Designing an antibody against a helical patch on an ASCH domain protein

A surface that mixes oily and polar groups poses a double problem: a binder must cover the hydrocarbon while giving buried polar atoms partners to replace the water they lose. The target here, an ASCH domain-containing protein from the Parcubacteria group, offered such a surface, with phenylalanines and leucines set among asparagines on helices and a short loop. All structures and outcomes below are computational predictions, and none was measured experimentally.

Target sequence: MNTHTLHLNSSPFNKILDGLKTIESRLNDEKRRGFSVGDQLIFINRENGAEIQSTIIALHHFPSFTNLFFNLPNEKFGGESFEVLLQEINQFYSSEDEKCWGVVGIEFKINSHSI

Starting antibody Fv: VH: QVQLQESGPGLVAPSQSLSITCTVSGFSLTDYNVNWVRQPPGKGLEWLGMILFDGRLEYNSALKSRLSISKDNSKSQVFLKMNSLHTDDTARYYCARVENLANDYWGQGTTVTVSS VL: DIVLTQSPASLSASVGETVTITCRASGNILKLLAWYQQKQGKSPQLLVYYASELADGVPSRFSGSGSGTQYSLKINSLQPDDFGSYYCQHLGHISTFGGGTKLEIK

Backbone model:
């Protein structure tokens, strides 16, 4: 069992905290290829340093973000539509990067502390 | 080899229902989405709906109230049902595999004639 | 829902000519556009996906282009085998086809 960290802006971070977002999408680069189901995943709000601890419950591999957002339930990405999700992600990643690495939807469950 | 083959009733009366079976081979329905498309005689292509690999459904909004798509993964079959038929529903009906958000393989289609 | 307006509705051209068929979308479709060729009595066949990617086995004289709301299919150096109907398609949440273009070779 390994522990990984991902930094997020406040908006997606708060959507995770509110339970609206349960899949994070990334290039399947060398870092993400080290992720396994059952690993710990800590989200860090890059603006204020807050943390959410979670457990990876599924890894969804696709050749592109278009395929990922088309084929996975949109509500798991924070309630945005397919078109909005795709427009937003295209601002950050090139098609060359997608062809080189592929993409991954990292599905997670927020860790609960019960007594 | 990837293949899709439609089988349907041929002739159906108005106000009745049609049922079409798409039998696939060379790929698993748990890995690919499948579209339904029809073509009235001498007219263009009309998208009817899609069943995704995980069973989720999308329908043509104008036809949604009359359409039902389902599948049986173990039998490699996708099903289309359309209720309350009109003569305008006379068409050749196709199923097609989805890859890269396009239909890369098509069945030969089956003709359904809606006539009294 | 997205509406695709395809033009022209019909077209006649000679072998060796270059033709262009256009497809206009009612909203931004993010290059999620495919082109199909359908010969009479046959099923459609994929030519282009993602607006500009050529499907396997399709001759290089076919090319797609466009972005946003405006897309085109270009056929260089028409061959007798190129006659038939051509359709554009957007496959998003809701899929739709253009009205088709019938290409007749003189």
């Amino acid at each position: 069992m390994n522990t990984h960290t991902l930094h997020l802006n406040s908006s997606p971070f708060n959507k995770i905290l509110d339970g609206l977002k349960t899949i994070e999408s990334r290039l399947n680069d060398e870092k993400r290829r080290g992720f396994s189901v059952g690993d710990q995943l800590i989200f860090i709000n890059r603006e204020n340093g807050a943390e959410i601890q979670s457990t990876i419950i599924a890894l969804h591999h696709f050749p592109s973000f278009t395929n990922l957002f088309f084929n996975l339930p949109n509500e798991k990405f924070g309630g945005e539509s397919f078109e909005v999700l795709l427009q937003e992600i295209n601002q950050f990643y090139s098609s060359e990067d997608e062809k080189c690495w592929g993409v991954v939807g990292i599905e997670f469950k927020i860790n609960s502390h019960s007594i | 080899q990837v293949q899709l083959q439609e089988s349907g009733p041929g002739l159906v009366a108005p106000s009745q229902s049609l049922s079409i079976t798409c039998t696939v081979s060379g790929f698993s329905l748990t890995d690919y989405n499948v579209n339904w498309v029809r073509q009235p005689p001498g007219k263009g292509l009309e998208w009817l709906g899609m069943i995704l690999f995980d069973g989720r459904l999308e329908y043509n909004s104008a036809l949604k109230s009359r359409l039902s798509i389902s599948k049986d993964n173990s039998k490699s079959q996708v099903f289309l049902k359309m209720n309350s038929l009109h003569t305008d529903d006379t068409a050749r009906y196709y199923c097609a595999r989805v890859e890269n958000l396009a239909n890369d393989y098509w069945g030969q289609g089956t003709t359904v004639t809606v006539s009294s | 829902d997205i509406v695709l307006t395809q033009s022209p509705a019909s077209l006649s051209a000679s072998v060796g000519e270059t033709v262009t068929i256009t497809c206009r979308a009612s909203g931004n479709i993010l290059k999620l556009l495919a082109w199909y060729q359908q010969k009479q009595g046959k099923s459609p066949q994929l030519l282009v996906y993602y607006a500009s990617e050529l499907a396997d086995g399709v001759p290089s004289r076919f090319s797609g282009s466009g972005s946003g709301t405006q897309y085109s299919l270009k056929i260089n150096s028409l061959q007798p085998d190129d006659f038939g109907s051509y359709y554009c398609q957007h496959l998003g949440h809701i899929s739709t086809f253009g009205g088709g273009t019938k290409l007749e070779i003189k």

The prefixes H: and L: mark the antibody's heavy and light chains, and unprefixed residues belong to the target. Numbering runs sequentially along each chain.

At the start, H:M50, H:L101 and L:L91 lay against F70, while H:N33, H:F53 and H:R56 gathered around N71. L:H93 reached N74 and F82, L:L32 met T66 and F82, and L:L30 covered E83, L86 and Q87. Each trial made one change to the current lead, initially this design.

The first trial, L:Y50N in CDR-L2, ranked worse. The tyrosine had only grazed S64, T66 and N67, but the shorter asparagine kept no steady contact, and the hydrogen bond from L:H93 to N74 disappeared. The ring may have helped position the light chain.

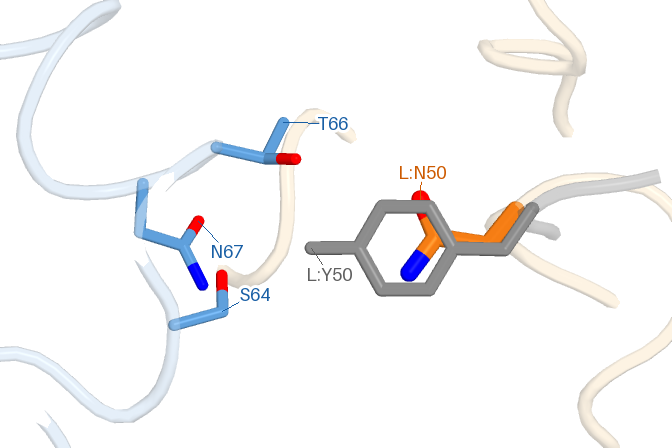
L:Y50N near S64, T66 and N67, with the old side chain gray, the new one orange and target residues blue. Throughout, dashed lines are the polar contacts of just the one model drawn; only those that persist from model to model count as bonds in the text.

H:A102E, in CDR-H3, ranked better and became the current lead. Neither alanine nor glutamate touched the target steadily, and packing was lost between H:R56 and L72, L:L32 and T66, and L:L91 and F70. The contacts did not explain the gain.

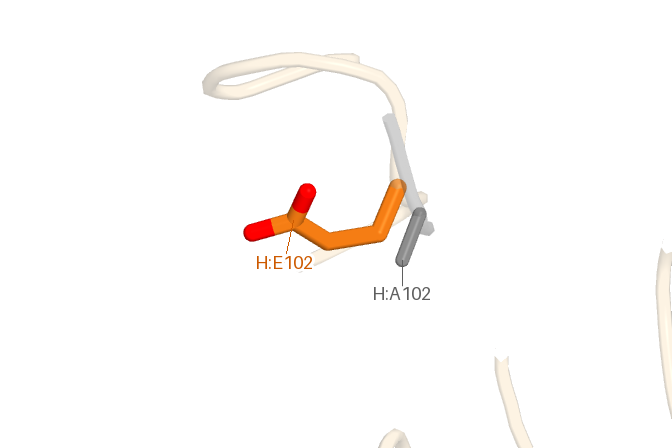
H:A102E, with no target residue close enough to draw.

Next door, H:L101F ranked far worse. Leucine had nestled against T66 and F70, whereas phenylalanine left the complex without a reliable model. Both are hydrophobic, so the larger, flat ring probably did not fit the space.

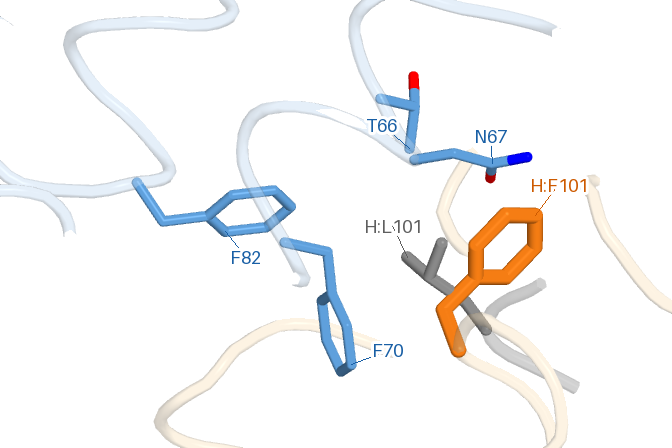
H:L101F with T66, N67, F70 and F82.

With H:F53E in CDR-H2, the design ranked worse. Phenylalanine had rested on N71, which glutamate only brushed, and L:H93 lost its packing with F82. A ring can lie flat over an amide, a role for which a flexible, charged side chain seemed poorly suited.

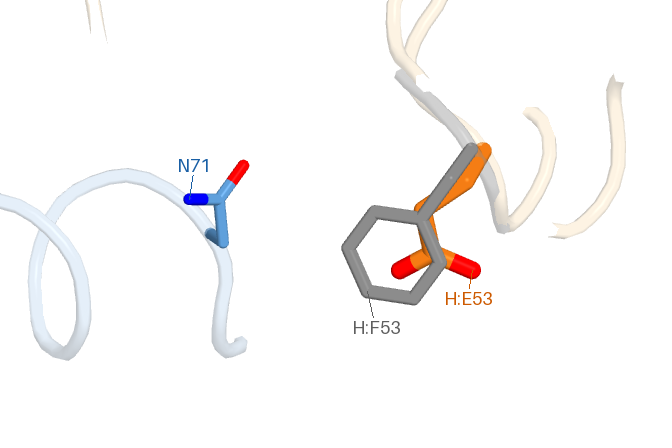
H:F53E beside N71.

The CDR-H1 change H:N33I ranked far worse. Asparagine had hydrogen-bonded to N71, and with isoleucine no dependable binding arrangement emerged. Isoleucine's side chain cannot make that bond, and its branch next to the backbone may also have crowded the site.

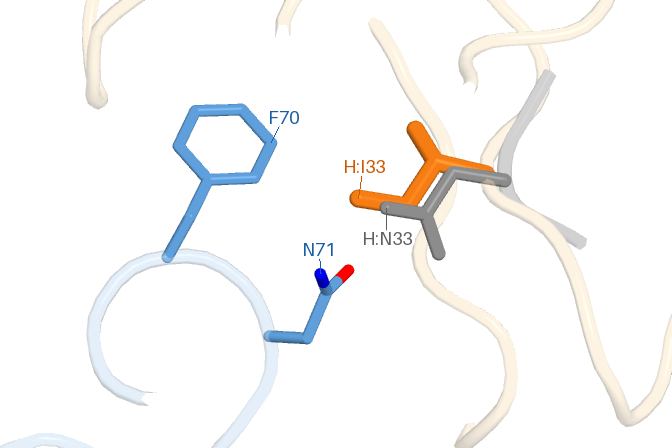
H:N33I laid onto the earlier design's pose, with F70 and N71.

In CDR-L3, L:H93F also ranked far worse. In the current lead, histidine touched F70 and F82 and hydrogen-bonded to the F70 backbone. The phenylalanine variant could not be placed with confidence, perhaps because it brought a bigger ring with no donor to a polar backbone.

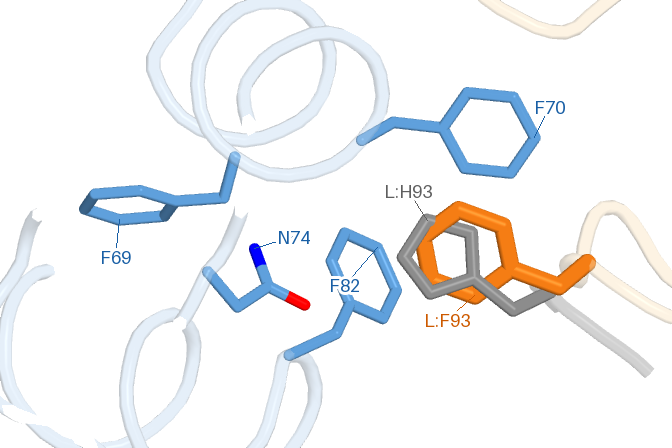
L:H93F among F69, F70, N74 and F82.

H:M50Q, in CDR-H2, ranked worse. Glutamine still lay against F70, as methionine had, so the contact itself survived. A polar amide was presumably a costlier group to bury against that ring than methionine's thioether.

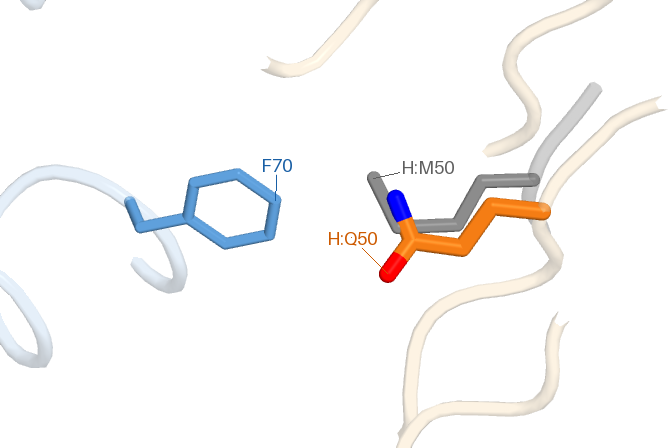
H:M50Q beside F70.

The ranking stayed about level with H:F53Y, and the current lead was kept. Tyrosine preserved the packing on N71 and added a hydrogen bond to its backbone. The ring appeared to be what mattered, with the new bond perhaps only repaying the hydroxyl's loss of water.

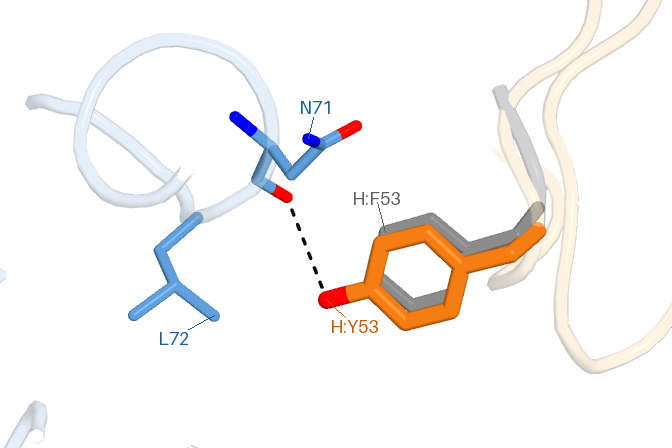
H:F53Y with N71 and L72.

H:N33V ranked far worse. As with isoleucine, the hydrogen-bonding partner for N71 was gone and the modeled complex became uncertain. Valine is smaller but branches at the same carbon, so trimming the size evidently did not solve the problem.

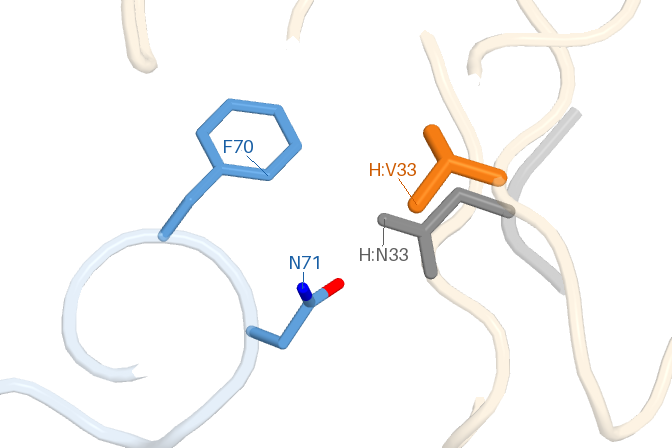
H:N33V near F70 and N71.

L:H93K ranked better and joined H:A102E in the current lead. Histidine had bonded to the backbone of F70 alone, but lysine reached those of F69, F70 and L72, bonded to N74 and still lay against F70. H:R56 also regained L72. Backbone carbonyls are often left unpaired where a helix ends, and lysine's positive amino group, on its long tether, probably satisfied several at once.

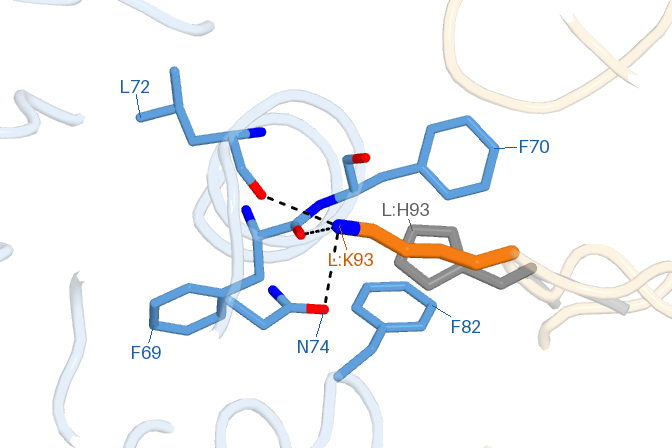
L:H93K among F69, F70, L72, N74 and F82.

Reversing that charge with L:K93E gave a design that ranked far worse. In place of lysine's network of bonds, there was no trustworthy model of the complex. A carboxylate cannot donate to carbonyl oxygens and would be expected to repel them.

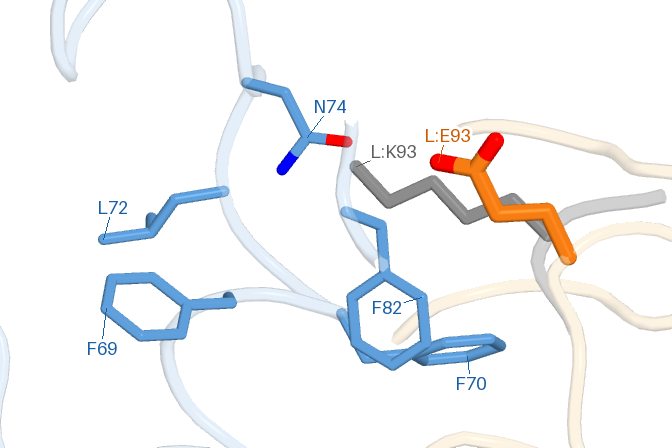
L:K93E with F69, F70, L72, N74 and F82.

H:F53P ranked far worse too. The ring that had covered N71 was removed, and the antibody found no convincing placement. Proline restricts the backbone and may have distorted CDR-H2, which would explain why it fared worse than glutamate.

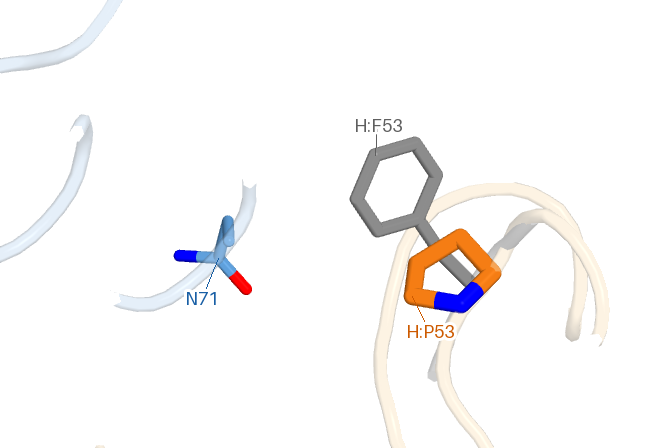
H:F53P laid onto the earlier design's pose, beside N71.

For L:L91Q, in CDR-L3, the ranking was far worse. Leucine had only skimmed F70 and F82. Glutamine pressed more closely on F70, but L:K93 lost its bonds to N74 and the F69 backbone, suggesting that the added contact disturbed a more valuable one nearby.

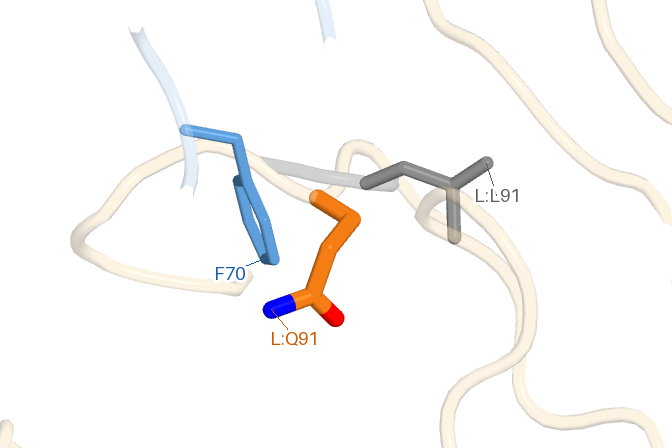
L:L91Q beside F70.

L:K93P ranked worse. Proline lay against F70 and F82 but made none of lysine's hydrogen bonds. Elsewhere, H:V98 gained contact with F70 and L:H90 bonded to E83, while H:L101 lost N67. Compactness and these new contacts may have made proline less damaging than phenylalanine or glutamate.

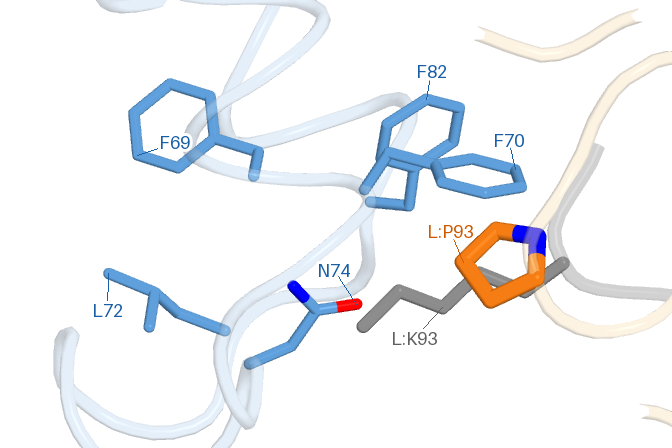
L:K93P with F69, F70, L72, N74 and F82.

Another proline change, H:N33P, also ranked worse. Faint contact with F70 and N71 replaced the hydrogen bond to N71. All three substitutes for asparagine lacked that bond, yet proline cost the least, so the branched shape of the other two probably added a separate penalty.

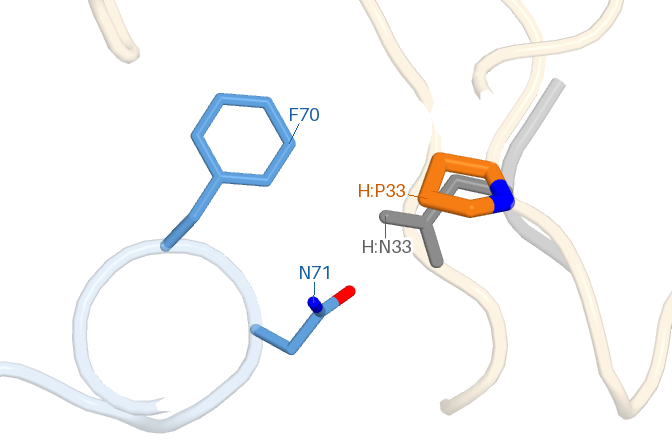
H:N33P near F70 and N71.

L:L91T ranked about the same as the current lead and was not adopted. Leucine's light touch on F70 and F82 became a light touch on F70 alone. Polarity was evidently tolerable here, and threonine may simply have been too short to interfere as glutamine did.

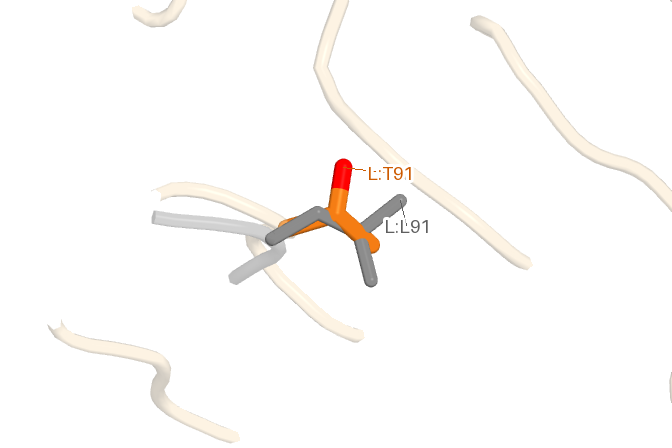
L:L91T, with no target residue close enough to draw.

In CDR-H3, H:N100L ranked worse. Asparagine had lain just within reach of N67, F70 and N71, while leucine settled against P63 and N67. The firmer contact did not help, possibly because an amide suited the neighboring asparagines better.

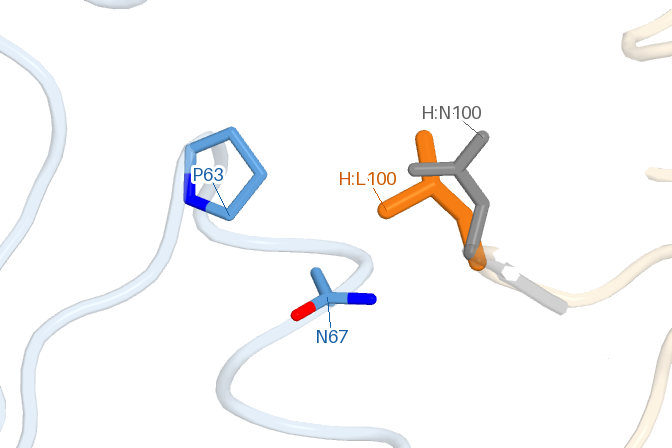
H:N100L with P63 and N67.

H:L52F, in CDR-H2, ranked better and was carried forward. Leucine had met only N71, whereas phenylalanine lay against both N71 and F70. Here there seemed to be room for a ring, which could extend the hydrophobic cover over F70 while keeping the old contact.

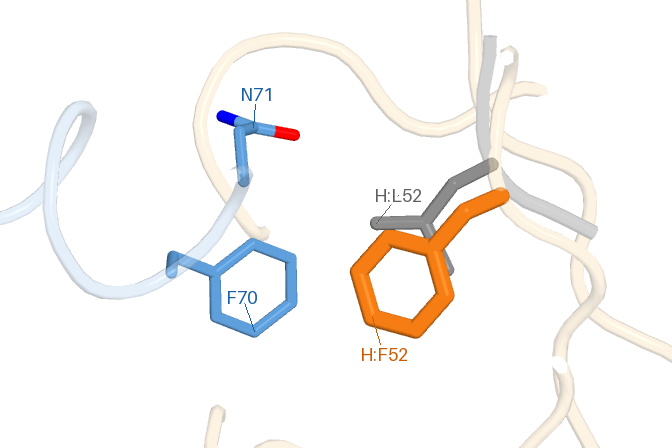
H:L52F with F70 and N71.

The best design overall combined H:A102E, L:H93K and H:L52F. It ranked far better than the start, and its interface was predicted with confidence.

Final antibody Fv: VH: QVQLQESGPGLVAPSQSLSITCTVSGFSLTDYNVNWVRQPPGKGLEWLGMIFFDGRLEYNSALKSRLSISKDNSKSQVFLKMNSLHTDDTARYYCARVENLENDYWGQGTTVTVSS VL: DIVLTQSPASLSASVGETVTITCRASGNILKLLAWYQQKQGKSPQLLVYYASELADGVPSRFSGSGSGTQYSLKINSLQPDDFGSYYCQHLGKISTFGGGTKLEIK

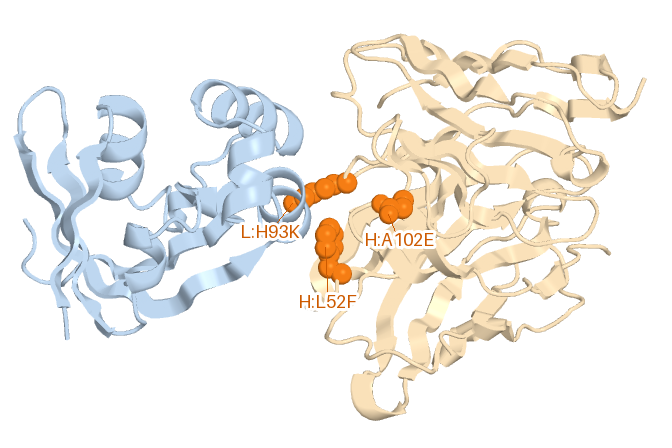
The final complex, with the target pale blue, the antibody pale orange and side chains that differ from the start as orange spheres.

For this target, the predictions favor nonpolar cover over F70, supplied by methionine at H:50, phenylalanine at H:52 and leucine at H:101. They favor surrounding N71 with a hydrogen-bonding asparagine at H:33 and an aromatic ring, phenylalanine or tyrosine, at H:53. At L:93 they favor a long, positive donor, lysine, for N74 and the backbone of F69, F70 and L72. Tyrosine at L:50, asparagine at H:100 and glutamate at H:102 were also preferred despite little or no direct contact. H:R56, L:L30 and L:L32 completed the modeled interface but were never varied.

The predictions argue against a bulky ring at H:101, branched hydrocarbons at H:33, glutamine at H:50 or L:91, and glutamate or proline at H:53 or L:93. Phenylalanine at L:93 was likewise disfavored. Added contact alone was a poor guide, and the modeled interface did best when packing grew while the hydrogen bonds around F70 and N71 stayed intact.